Biochemist: The target is the RapZ C-terminal domain-containing protein from Saprospiraceae bacterium, and the binder is a nanobody.

Target sequence: MSDTGLKILVRSFSYKKRTLIDDTGHGIGFVFDMRAVDNPGRIEHMKVLSGQTAEVKTYLEDKTKMPSFLEHVKGLIDITVTNFLERGFSNLTINFGCTGGQHRSVYAAEWMNGYLVATYGVEVELVHLEKETWVRE

Starting nanobody sequence: QVQLAETGGGLVQPGGARTLSCAASESTGFIFAMGWYRQAPGKPRELVAEIDYKGYTDYGDSLKGRFTISRDNAANTVNLQMNNLAPEDTALYYCNAFVDLGREFKDYWGQGTQVTVSS

Here is the predicted structure of the unmutated complex.
Amino acid sequence: MSDTGLKILVRSFSYKKRTLIDDTGHGIGFVFDMRAVDNPGRIEHMKVLSGQTAEVKTYLEDKTKMPSFLEHVKGLIDITVTNFLERGFSNLTINFGCTGGQHRSVYAAEWMNGYLVATYGVEVELVHLEKETWVRE
Amino acid sequence: QVQLAETGGGLVQPGGARTLSCAASESTGFIFAMGWYRQAPGKPRELVAEIDYKGYTDYGDSLKGRFTISRDNAANTVNLQMNNLAPEDTALYYCNAFVDLGREFKDYWGQGTQVTVSS
Repeated sequence: MSDTGLKILVRSFSYKKRTLIDDTGHGIGFVFDMRAVDNPGRIEHMKVLSGQTAEVKTYLEDKTKMPSFLEHVKGLIDITVTNFLERGFSNLTINFGCTGGQHRSVYAAEWMNGYLVATYGVEVELVHLEKETWVRE
Repeated sequence: QVQLAETGGGLVQPGGARTLSCAASESTGFIFAMGWYRQAPGKPRELVAEIDYKGYTDYGDSLKGRFTISRDNAANTVNLQMNNLAPEDTALYYCNAFVDLGREFKDYWGQGTQVTVSS
């Protein structure tokens, strides 16, 4: 068990609802545009669900290019986190954006949080920036 | 096209339990998820519980723990166990199937089965 000192901020956001703010003072970090992945929000059934729900997760995993996209994201993140841990850097921010900030970006951020914790044991803060404005009805 | 056959509705005393069952007909599409929604008079239809083809579940707010969705042996049949029923649970309960038709996804709905919890 080690205390690495590296804290990773993982955020989901909407390209339509906001411009990202540097909350750590260490730069905006990575910004991954998830709009390249098919949008579950176009399906009326899923419009009121979020990327945290089992059904949206299953859809993104089985019916879209999300797994392939995240495999490439993982590769880039592994290089960066490994380097930052070796050099003793204190902060890294990873952002995932999509149009509504509710489905694709939320799924990707949740996935990344789980991956980082399981693989590196680093402190991760997960923030879904648009959660208060998600479509619920 | 999918047809849904609902059973199990009726009158229940407060604190009671009831199981709703829904069987889906054979379909040319792939049933992605099945579940239950409910609608009380003057209120919008709301999710009660849903189970996808992998067995993962979603529940409406505050219903997890009292209500449990499960799939039967046929995989095209879902059951909703409702425990500790209260007058607030009185509603028309609709079975739903969310089906992948290849070019689009489509919702199919049952006619609904009434659950009435006496006040």

Structural biologist: All structures here are computed, and every effect on binding is likewise a computational judgement, drawn from how a structure prediction model rated the interface, not a laboratory measurement.

Biochemist: The first candidate is K54R. K54, counting straight along the nanobody chain, is in CDR2. What does swapping one basic side chain for another do?

Structural biologist: Predicted affinity decreases sharply, so the starting sequence remains the current lead. The binder's K54 lies against the target's T58 and forms a salt bridge with the target's D62. With R54, the model no longer places the nanobody with confidence, so there are no new contacts to read. Arginine keeps the positive charge, so charge alone can't account for the drop, and the contacts don't show what does.

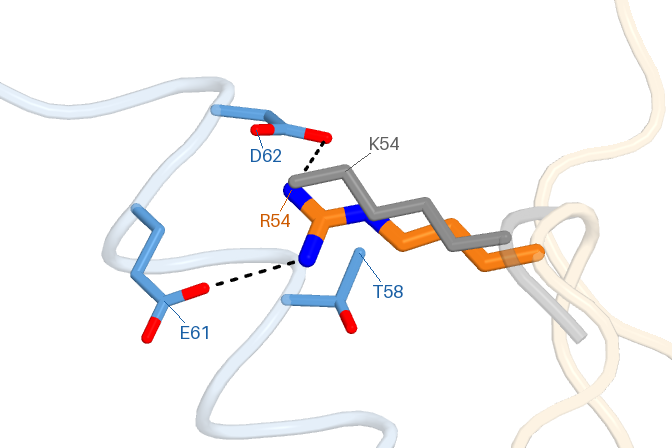
Close-up of K54R with target residues T58, E61 and D62; the old side chain is gray, the new one orange and the target's residues blue. The close-ups each come from a single predicted structure, whose polar contacts are dashed; some don't hold up in repeat predictions, and the text doesn't count them.

Biochemist: Next is Y56R, also in CDR2. It replaces an aromatic ring with a long, charged chain. What happens?

Structural biologist: There is a large decrease in predicted affinity, and the current lead stays. In the lead, Y56 only grazes the target's A54 and T58. The R56 version has no reliable predicted placement, so its contacts can't be compared. Light contacts like these don't explain so large a loss.

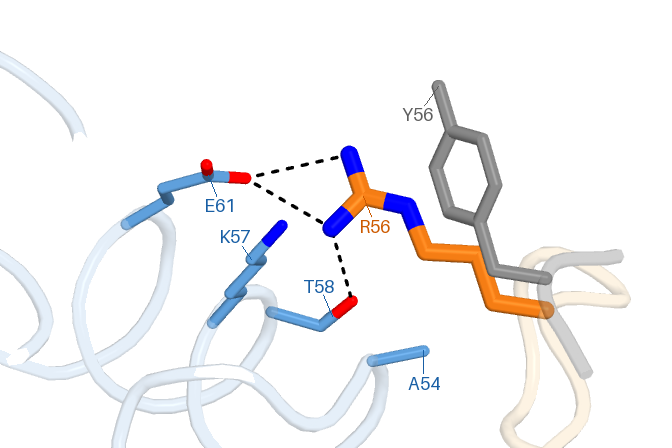
Close-up of Y56R with target residues A54, K57, T58 and E61.

Biochemist: How about D58S, near the end of CDR2? Serine is smaller and uncharged, but still polar.

Structural biologist: Predicted affinity decreases, though not as steeply as for the first two, and the lead is unchanged. D58 rests against the target's T53 and A54, and its side chain hydrogen-bonds to the backbone of A54 and E55, even though its negative charge sits near that of E55. S58 keeps only the hydrogen bond to the A54 backbone, while the binder's A33 gains contact with E55. The likely reason is that the shorter side chain gives up part of this hydrogen bonding and packing.

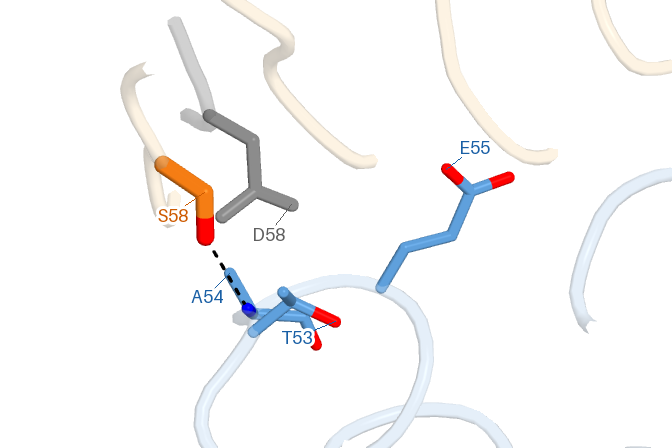
Close-up of D58S with target residues T53, A54 and E55.

Biochemist: The same type of swap in CDR3 gives D107S. What does the model make of it?

Structural biologist: Predicted affinity falls a long way, so the current lead holds. D107 hydrogen-bonds to the target's H45 and lies against it. With S107, the model can't settle on a trustworthy arrangement. Serine could still hydrogen-bond, but it is shorter and has no charge, which may weaken the pairing with H45.

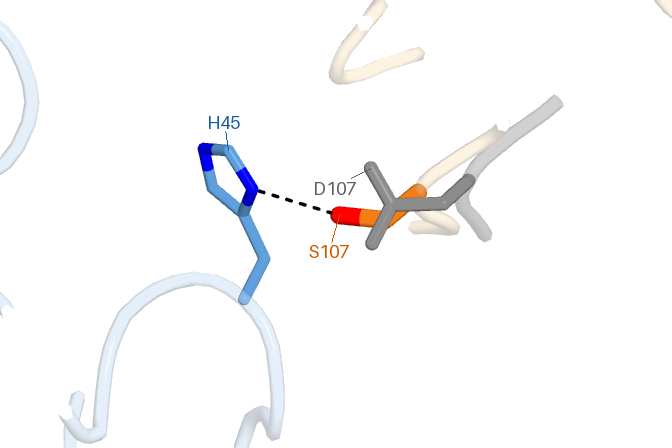
Close-up of D107S with target residue H45.

Biochemist: F105M is also in CDR3. It trades an aromatic ring for a flexible, still greasy side chain. Does that matter?

Structural biologist: Hardly: predicted affinity stays about the same. With no gain, the mutation isn't carried forward. F105 touches the target's I43 and Y59, whereas M105 keeps Y59 and loses I43. Both side chains are hydrophobic, which probably explains why the exchange is tolerated.

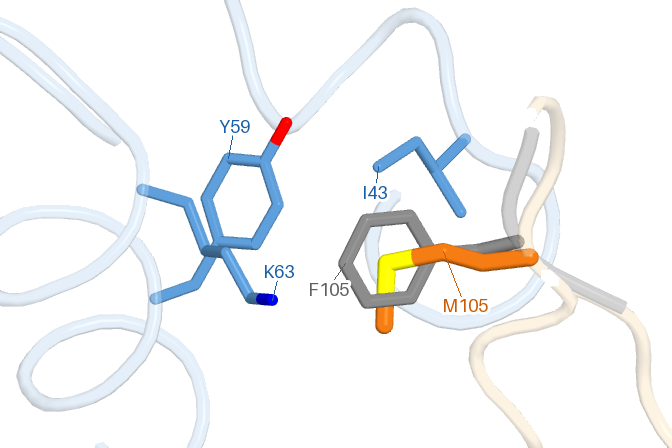
Close-up of F105M with target residues I43, Y59 and K63.

Biochemist: Back at position 54, K54L keeps some length but removes the charge. What is the result?

Structural biologist: Predicted affinity decreases strongly, and the lead still has lysine. K54 contacts T58 and bridges to the acidic D62 on the target. Leucine can't form that salt bridge, and the model offers no dependable placement for the L54 version. The lost charge may contribute, but K54R kept its charge and also fell sharply, so this position seems to need more than a positive charge.

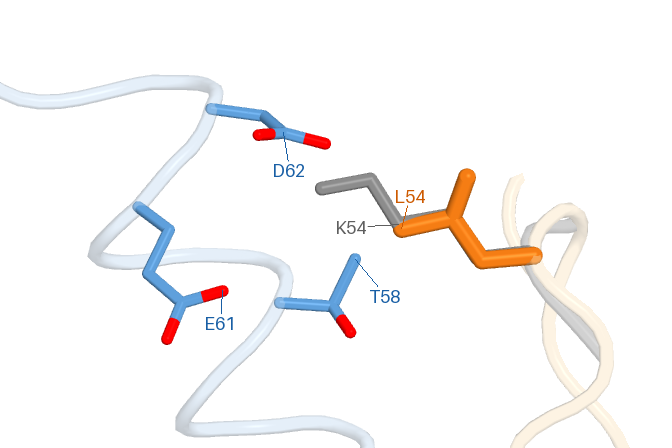
Close-up of K54L, with the variant laid onto the earlier design's pose, and target residues T58, E61 and D62.

Biochemist: D100Y puts a large aromatic side chain where CDR3 has an acid. How does it fare?

Structural biologist: Poorly, with a large drop in predicted affinity, so D100 stays in the lead. Its one listed contact is a salt bridge with the target's K63. Tyrosine is neutral and can't replace that bridge, which is a plausible cause. The model has no firm placement for Y100, so whether the ring finds other partners is unknown.

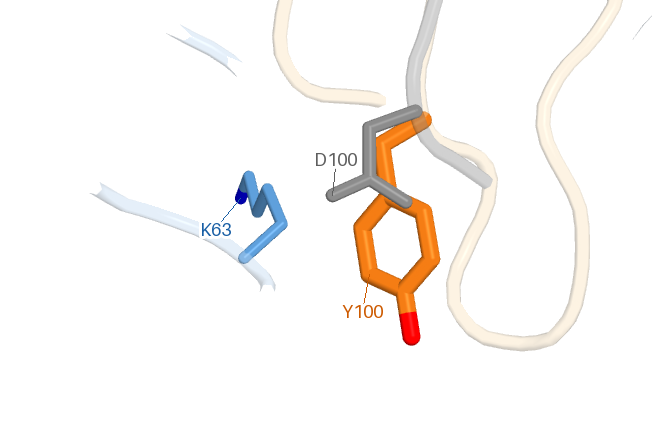
Close-up of D100Y, with the variant laid onto the earlier design's pose, and target residue K63.

Biochemist: Position 56 comes up again with Y56L, this time a hydrophobic side chain without a ring or hydroxyl.

Structural biologist: Predicted affinity decreases, less severely than with Y56R, and the lead keeps tyrosine. Y56 makes only slight contact with the target's A54 and T58, and the model isn't confident about where the L56 version sits. Neither replacement has an aromatic ring, so the ring may matter, but the contacts are too thin to show it.

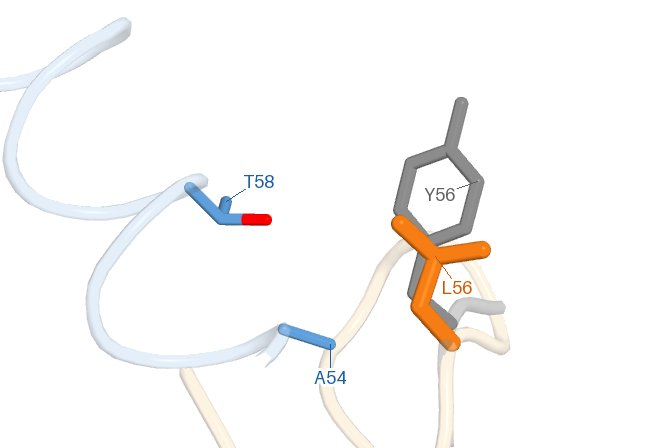
Close-up of Y56L with target residues A54 and T58.

Biochemist: And D58W, the bulkiest choice possible at position 58?

Structural biologist: Predicted affinity drops heavily, and the current lead is kept. D58 is in contact with T53 and A54 and hydrogen-bonds to the target backbone at A54 and E55. No credible arrangement emerges with W58. Tryptophan is far larger and lacks the carboxylate, so either lost hydrogen bonding or crowding could be responsible.

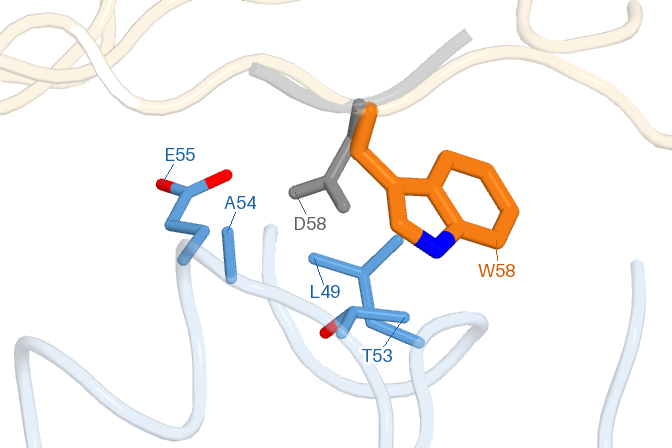
Close-up of D58W with target residues L49, T53, A54 and E55.

Biochemist: D52T, in the middle of CDR2, replaces an acid with a small side chain that carries both a hydroxyl and a methyl group. What does the model say?

Structural biologist: Predicted affinity increases, and D52T becomes the current lead. D52 hydrogen-bonds to the target's T58 and touches it. T52 keeps both interactions and adds contact with A54 and E55. Around it, F32 reaches M46, E50 contacts E55, and K54 gains a salt bridge with E61. In exchange, E50 loses its hydrogen bond to H45, and D58 loses the one to the E55 backbone. Removing a negative charge close to the target's E55 probably helps.

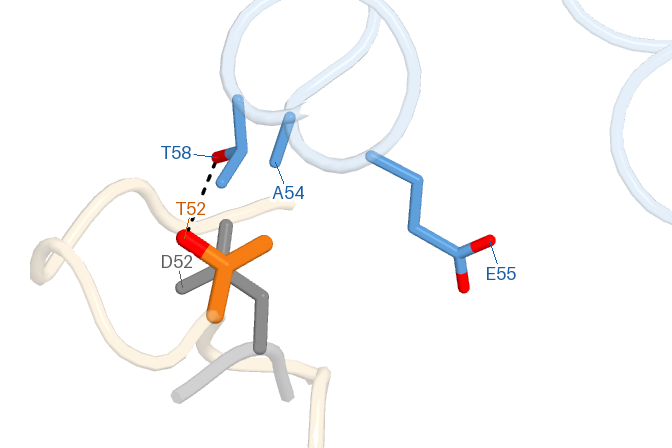
Close-up of D52T with target residues A54, E55 and T58.

Biochemist: With T52 now in place, the next candidate is F30L in CDR1. F30 has no steady contact with the target. Does changing it do anything?

Structural biologist: Yes, predicted affinity increases greatly, and F30L joins D52T in the current lead. The contacts don't explain why. L30 merely brushes the target's K63, and D107 even loses its hydrogen bond to H45. The size of the gain is clear in the prediction, but its cause is not.

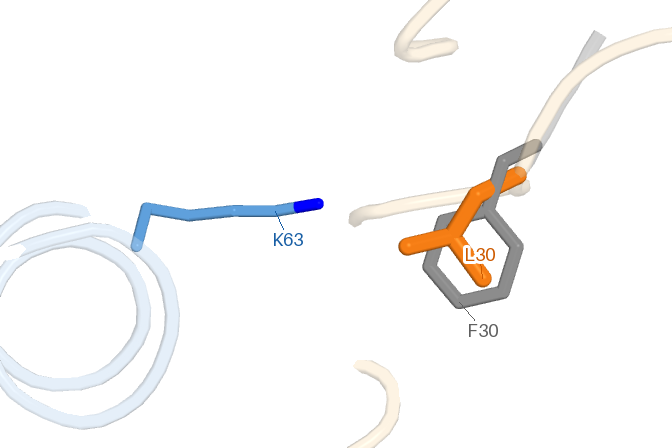
Close-up of F30L with target residue K63.

Biochemist: On this new lead, D58V tries a compact hydrophobic side chain at position 58.

Structural biologist: Predicted affinity decreases sharply, so D58 remains. In this lead, D58 touches T53 and A54 and hydrogen-bonds to the A54 backbone. Valine's side chain can't form that hydrogen bond, which fits the loss. The model gives no reliable placement for the V58 version.

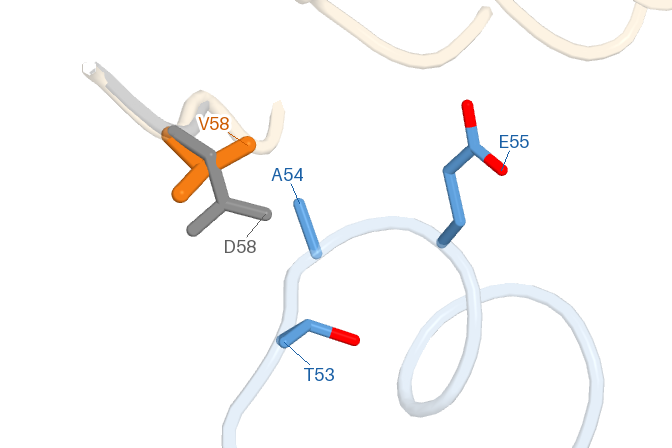
Close-up of D58V with target residues T53, A54 and E55.

Biochemist: Y53R places a positive charge in CDR2, facing the target's acidic D62. What is the effect?

Structural biologist: Predicted affinity decreases, and the lead keeps Y53. The tyrosine lies against T58 and D62 and hydrogen-bonds to D62. R53 does form a salt bridge with D62, but its contact with T58 is gone. Nearby, K54 picks up contact with E61 while Y56 loses T58. The new charge pairing apparently doesn't make up for the lost aromatic packing.

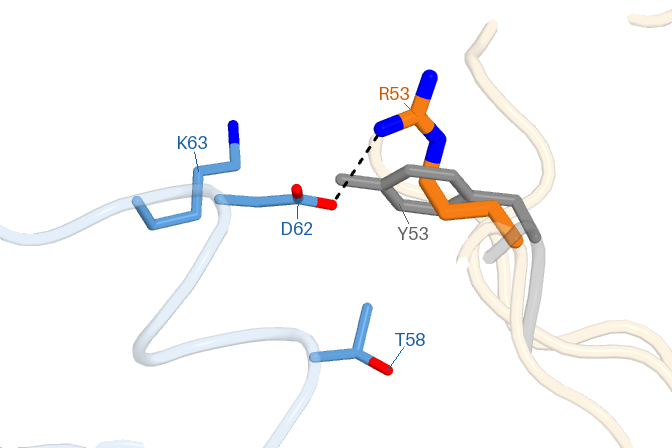
Close-up of Y53R with target residues T58, D62 and K63.

Biochemist: In CDR1, F32N exchanges a large aromatic side chain for a small polar one.

Structural biologist: The decrease in predicted affinity is large, and F32 stays in the lead. It covers four target residues: M46, E55, T58 and Y59. Asparagine is too small and polar to offer the same hydrophobic surface, which likely accounts for the loss. The model can't place the N32 version with any assurance.

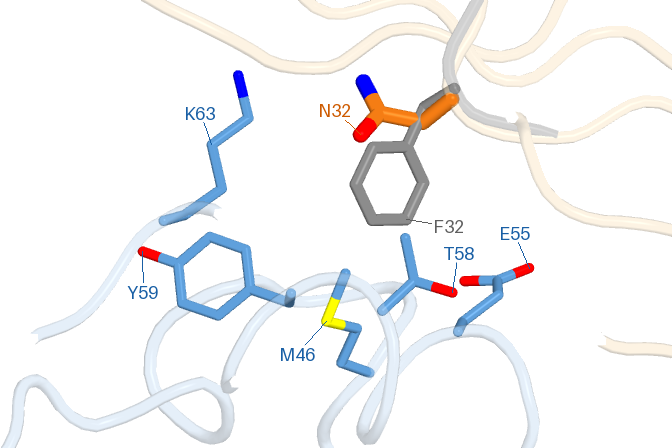
Close-up of F32N, with the variant laid onto the earlier design's pose, and target residues M46, E55, T58, Y59 and K63.

Biochemist: T52V revisits position 52. Valine has nearly the shape of threonine but no hydroxyl.

Structural biologist: Predicted affinity decreases, so T52 is retained. V52 still touches A54 and E55 but loses both the hydrogen bond and the contact with T58. A33 and F98 pick up contacts elsewhere, while Y53 and Y56 lose some. Since the two side chains are so similar in size, the missing hydroxyl is the likeliest reason.

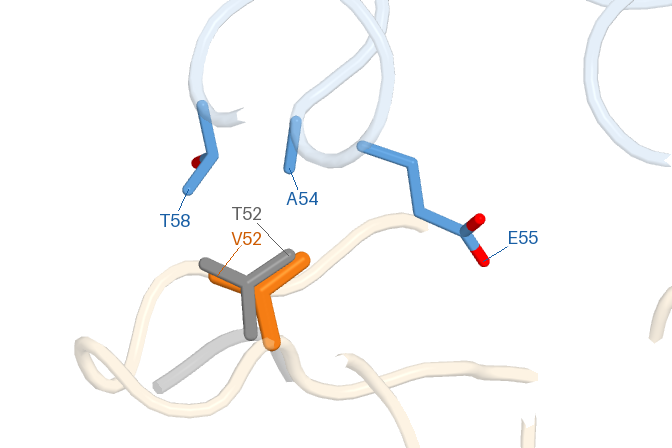
Close-up of T52V with target residues A54, E55 and T58.

Biochemist: A33V adds a little bulk in CDR1, where alanine makes only faint contact with the target's E55. What follows?

Structural biologist: A steep decrease in predicted affinity, and the current lead is unchanged. V33 does press more fully against E55, but F32, T52 and F98 all lose their contact with that same residue. The larger side chain probably crowds its neighbours, costing more than it adds.

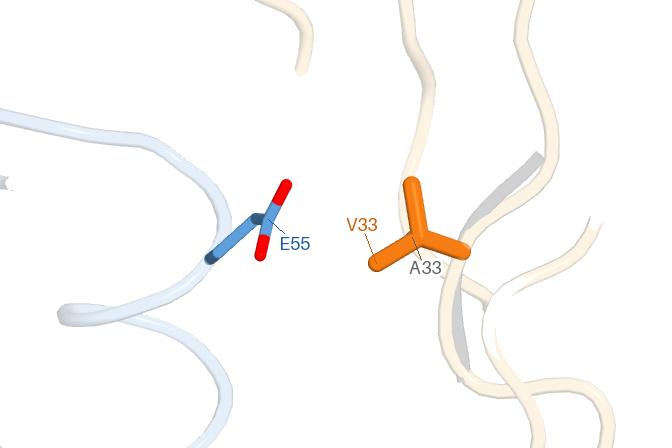
Close-up of A33V with target residue E55.

Biochemist: F105W enlarges the aromatic side chain at position 105.

Structural biologist: Predicted affinity is essentially unchanged, so F105 stays in the lead. F105 contacts I43 and Y59. W105 keeps both and adds M46 and K63, while A33 gains contact with E55 and D107 regains its hydrogen bond to H45. Why these extra contacts bring no predicted benefit isn't evident.

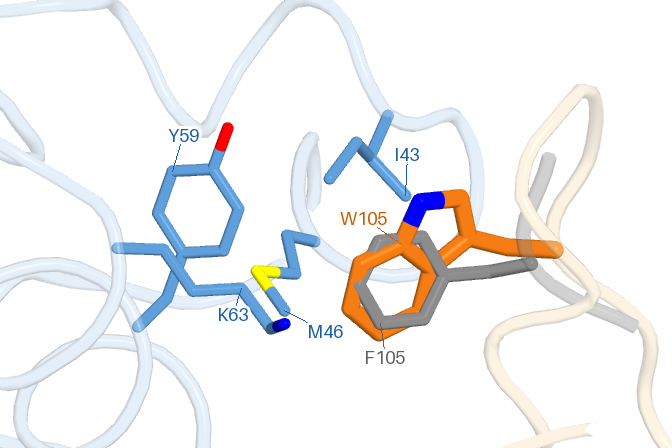
Close-up of F105W with target residues I43, M46, Y59 and K63.

Biochemist: T52S keeps the hydroxyl at position 52 but drops the methyl group. Where does it land?

Structural biologist: Below the lead: predicted affinity decreases, and threonine stays. S52 still hydrogen-bonds to T58 and touches it, but loses A54 and E55. D107 gains a hydrogen bond to H45, and Y56 loses T58. The missing methyl group would explain the reduced packing.

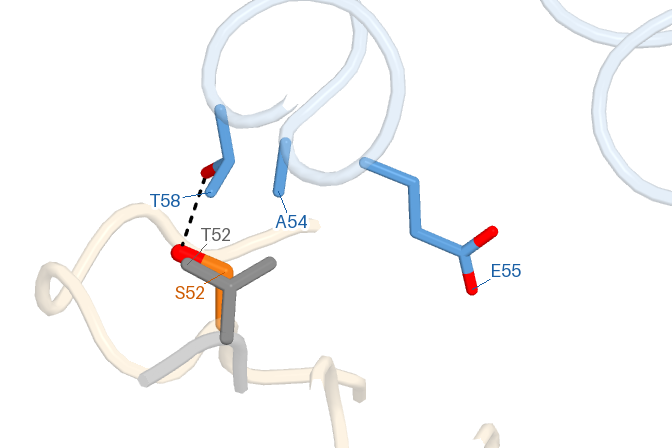
Close-up of T52S with target residues A54, E55 and T58.

Biochemist: That was the last candidate. Which sequence is the overall best?

Structural biologist: The one carrying D52T+F30L, whose predicted affinity is far above that of the starting nanobody.

Final nanobody sequence: QVQLAETGGGLVQPGGARTLSCAASESTGLIFAMGWYRQAPGKPRELVAEITYKGYTDYGDSLKGRFTISRDNAANTVNLQMNNLAPEDTALYYCNAFVDLGREFKDYWGQGTQVTVSS

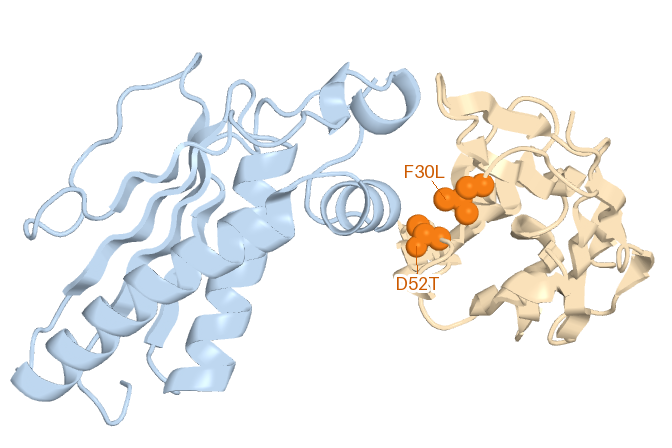
The whole final complex, with the target in pale blue, the binder in pale orange, and the side chains that differ from the start as orange spheres.

Biochemist: So what does this target want from a binder?

Structural biologist: The predictions favor a CDR2 that fits closely over the target's 53–62 stretch. Position 52 does best with threonine: its hydroxyl pairs with T58, its methyl group supports contact with A54 and E55, and aspartate, valine and serine all come out weaker. Position 54 wants lysine facing E61 and D62, as neither arginine nor leucine substitutes. Tyrosine is favored at 53, over arginine, and at 56, over arginine and leucine. In the final complex, Y56 also hydrogen-bonds to E61. Position 58 prefers aspartate, whose side chain reaches the A54 backbone; serine, valine and tryptophan all lose predicted affinity.

Biochemist: And the other two loops?

Structural biologist: In CDR1, position 32 favors a broad aromatic side chain over M46, E55, T58 and Y59, and position 33 should stay small. Leucine beats phenylalanine at 30, for reasons the contacts don't reveal. In CDR3, an acid at 100 suits K63. Position 105 needs something hydrophobic but isn't fussy, since phenylalanine, methionine and tryptophan score alike. Aspartate is favored over serine at 107, but that was tested only in the starting sequence, and its hydrogen bond to H45 is absent from the final complex. E50 and F98 also touch the target but were never varied, so their importance is open.

Biochemist: What should a designer avoid?

Structural biologist: Mainly, adding bulk at 33, removing the acids at 58 and 100, and assuming that a matching charge is enough. K54R and Y53R both place a positive charge near acidic target residues, yet both lower predicted affinity. More contacts are no guarantee either, as F105W shows. These are preferences of a model, and whether any of these nanobodies truly binds remains unknown.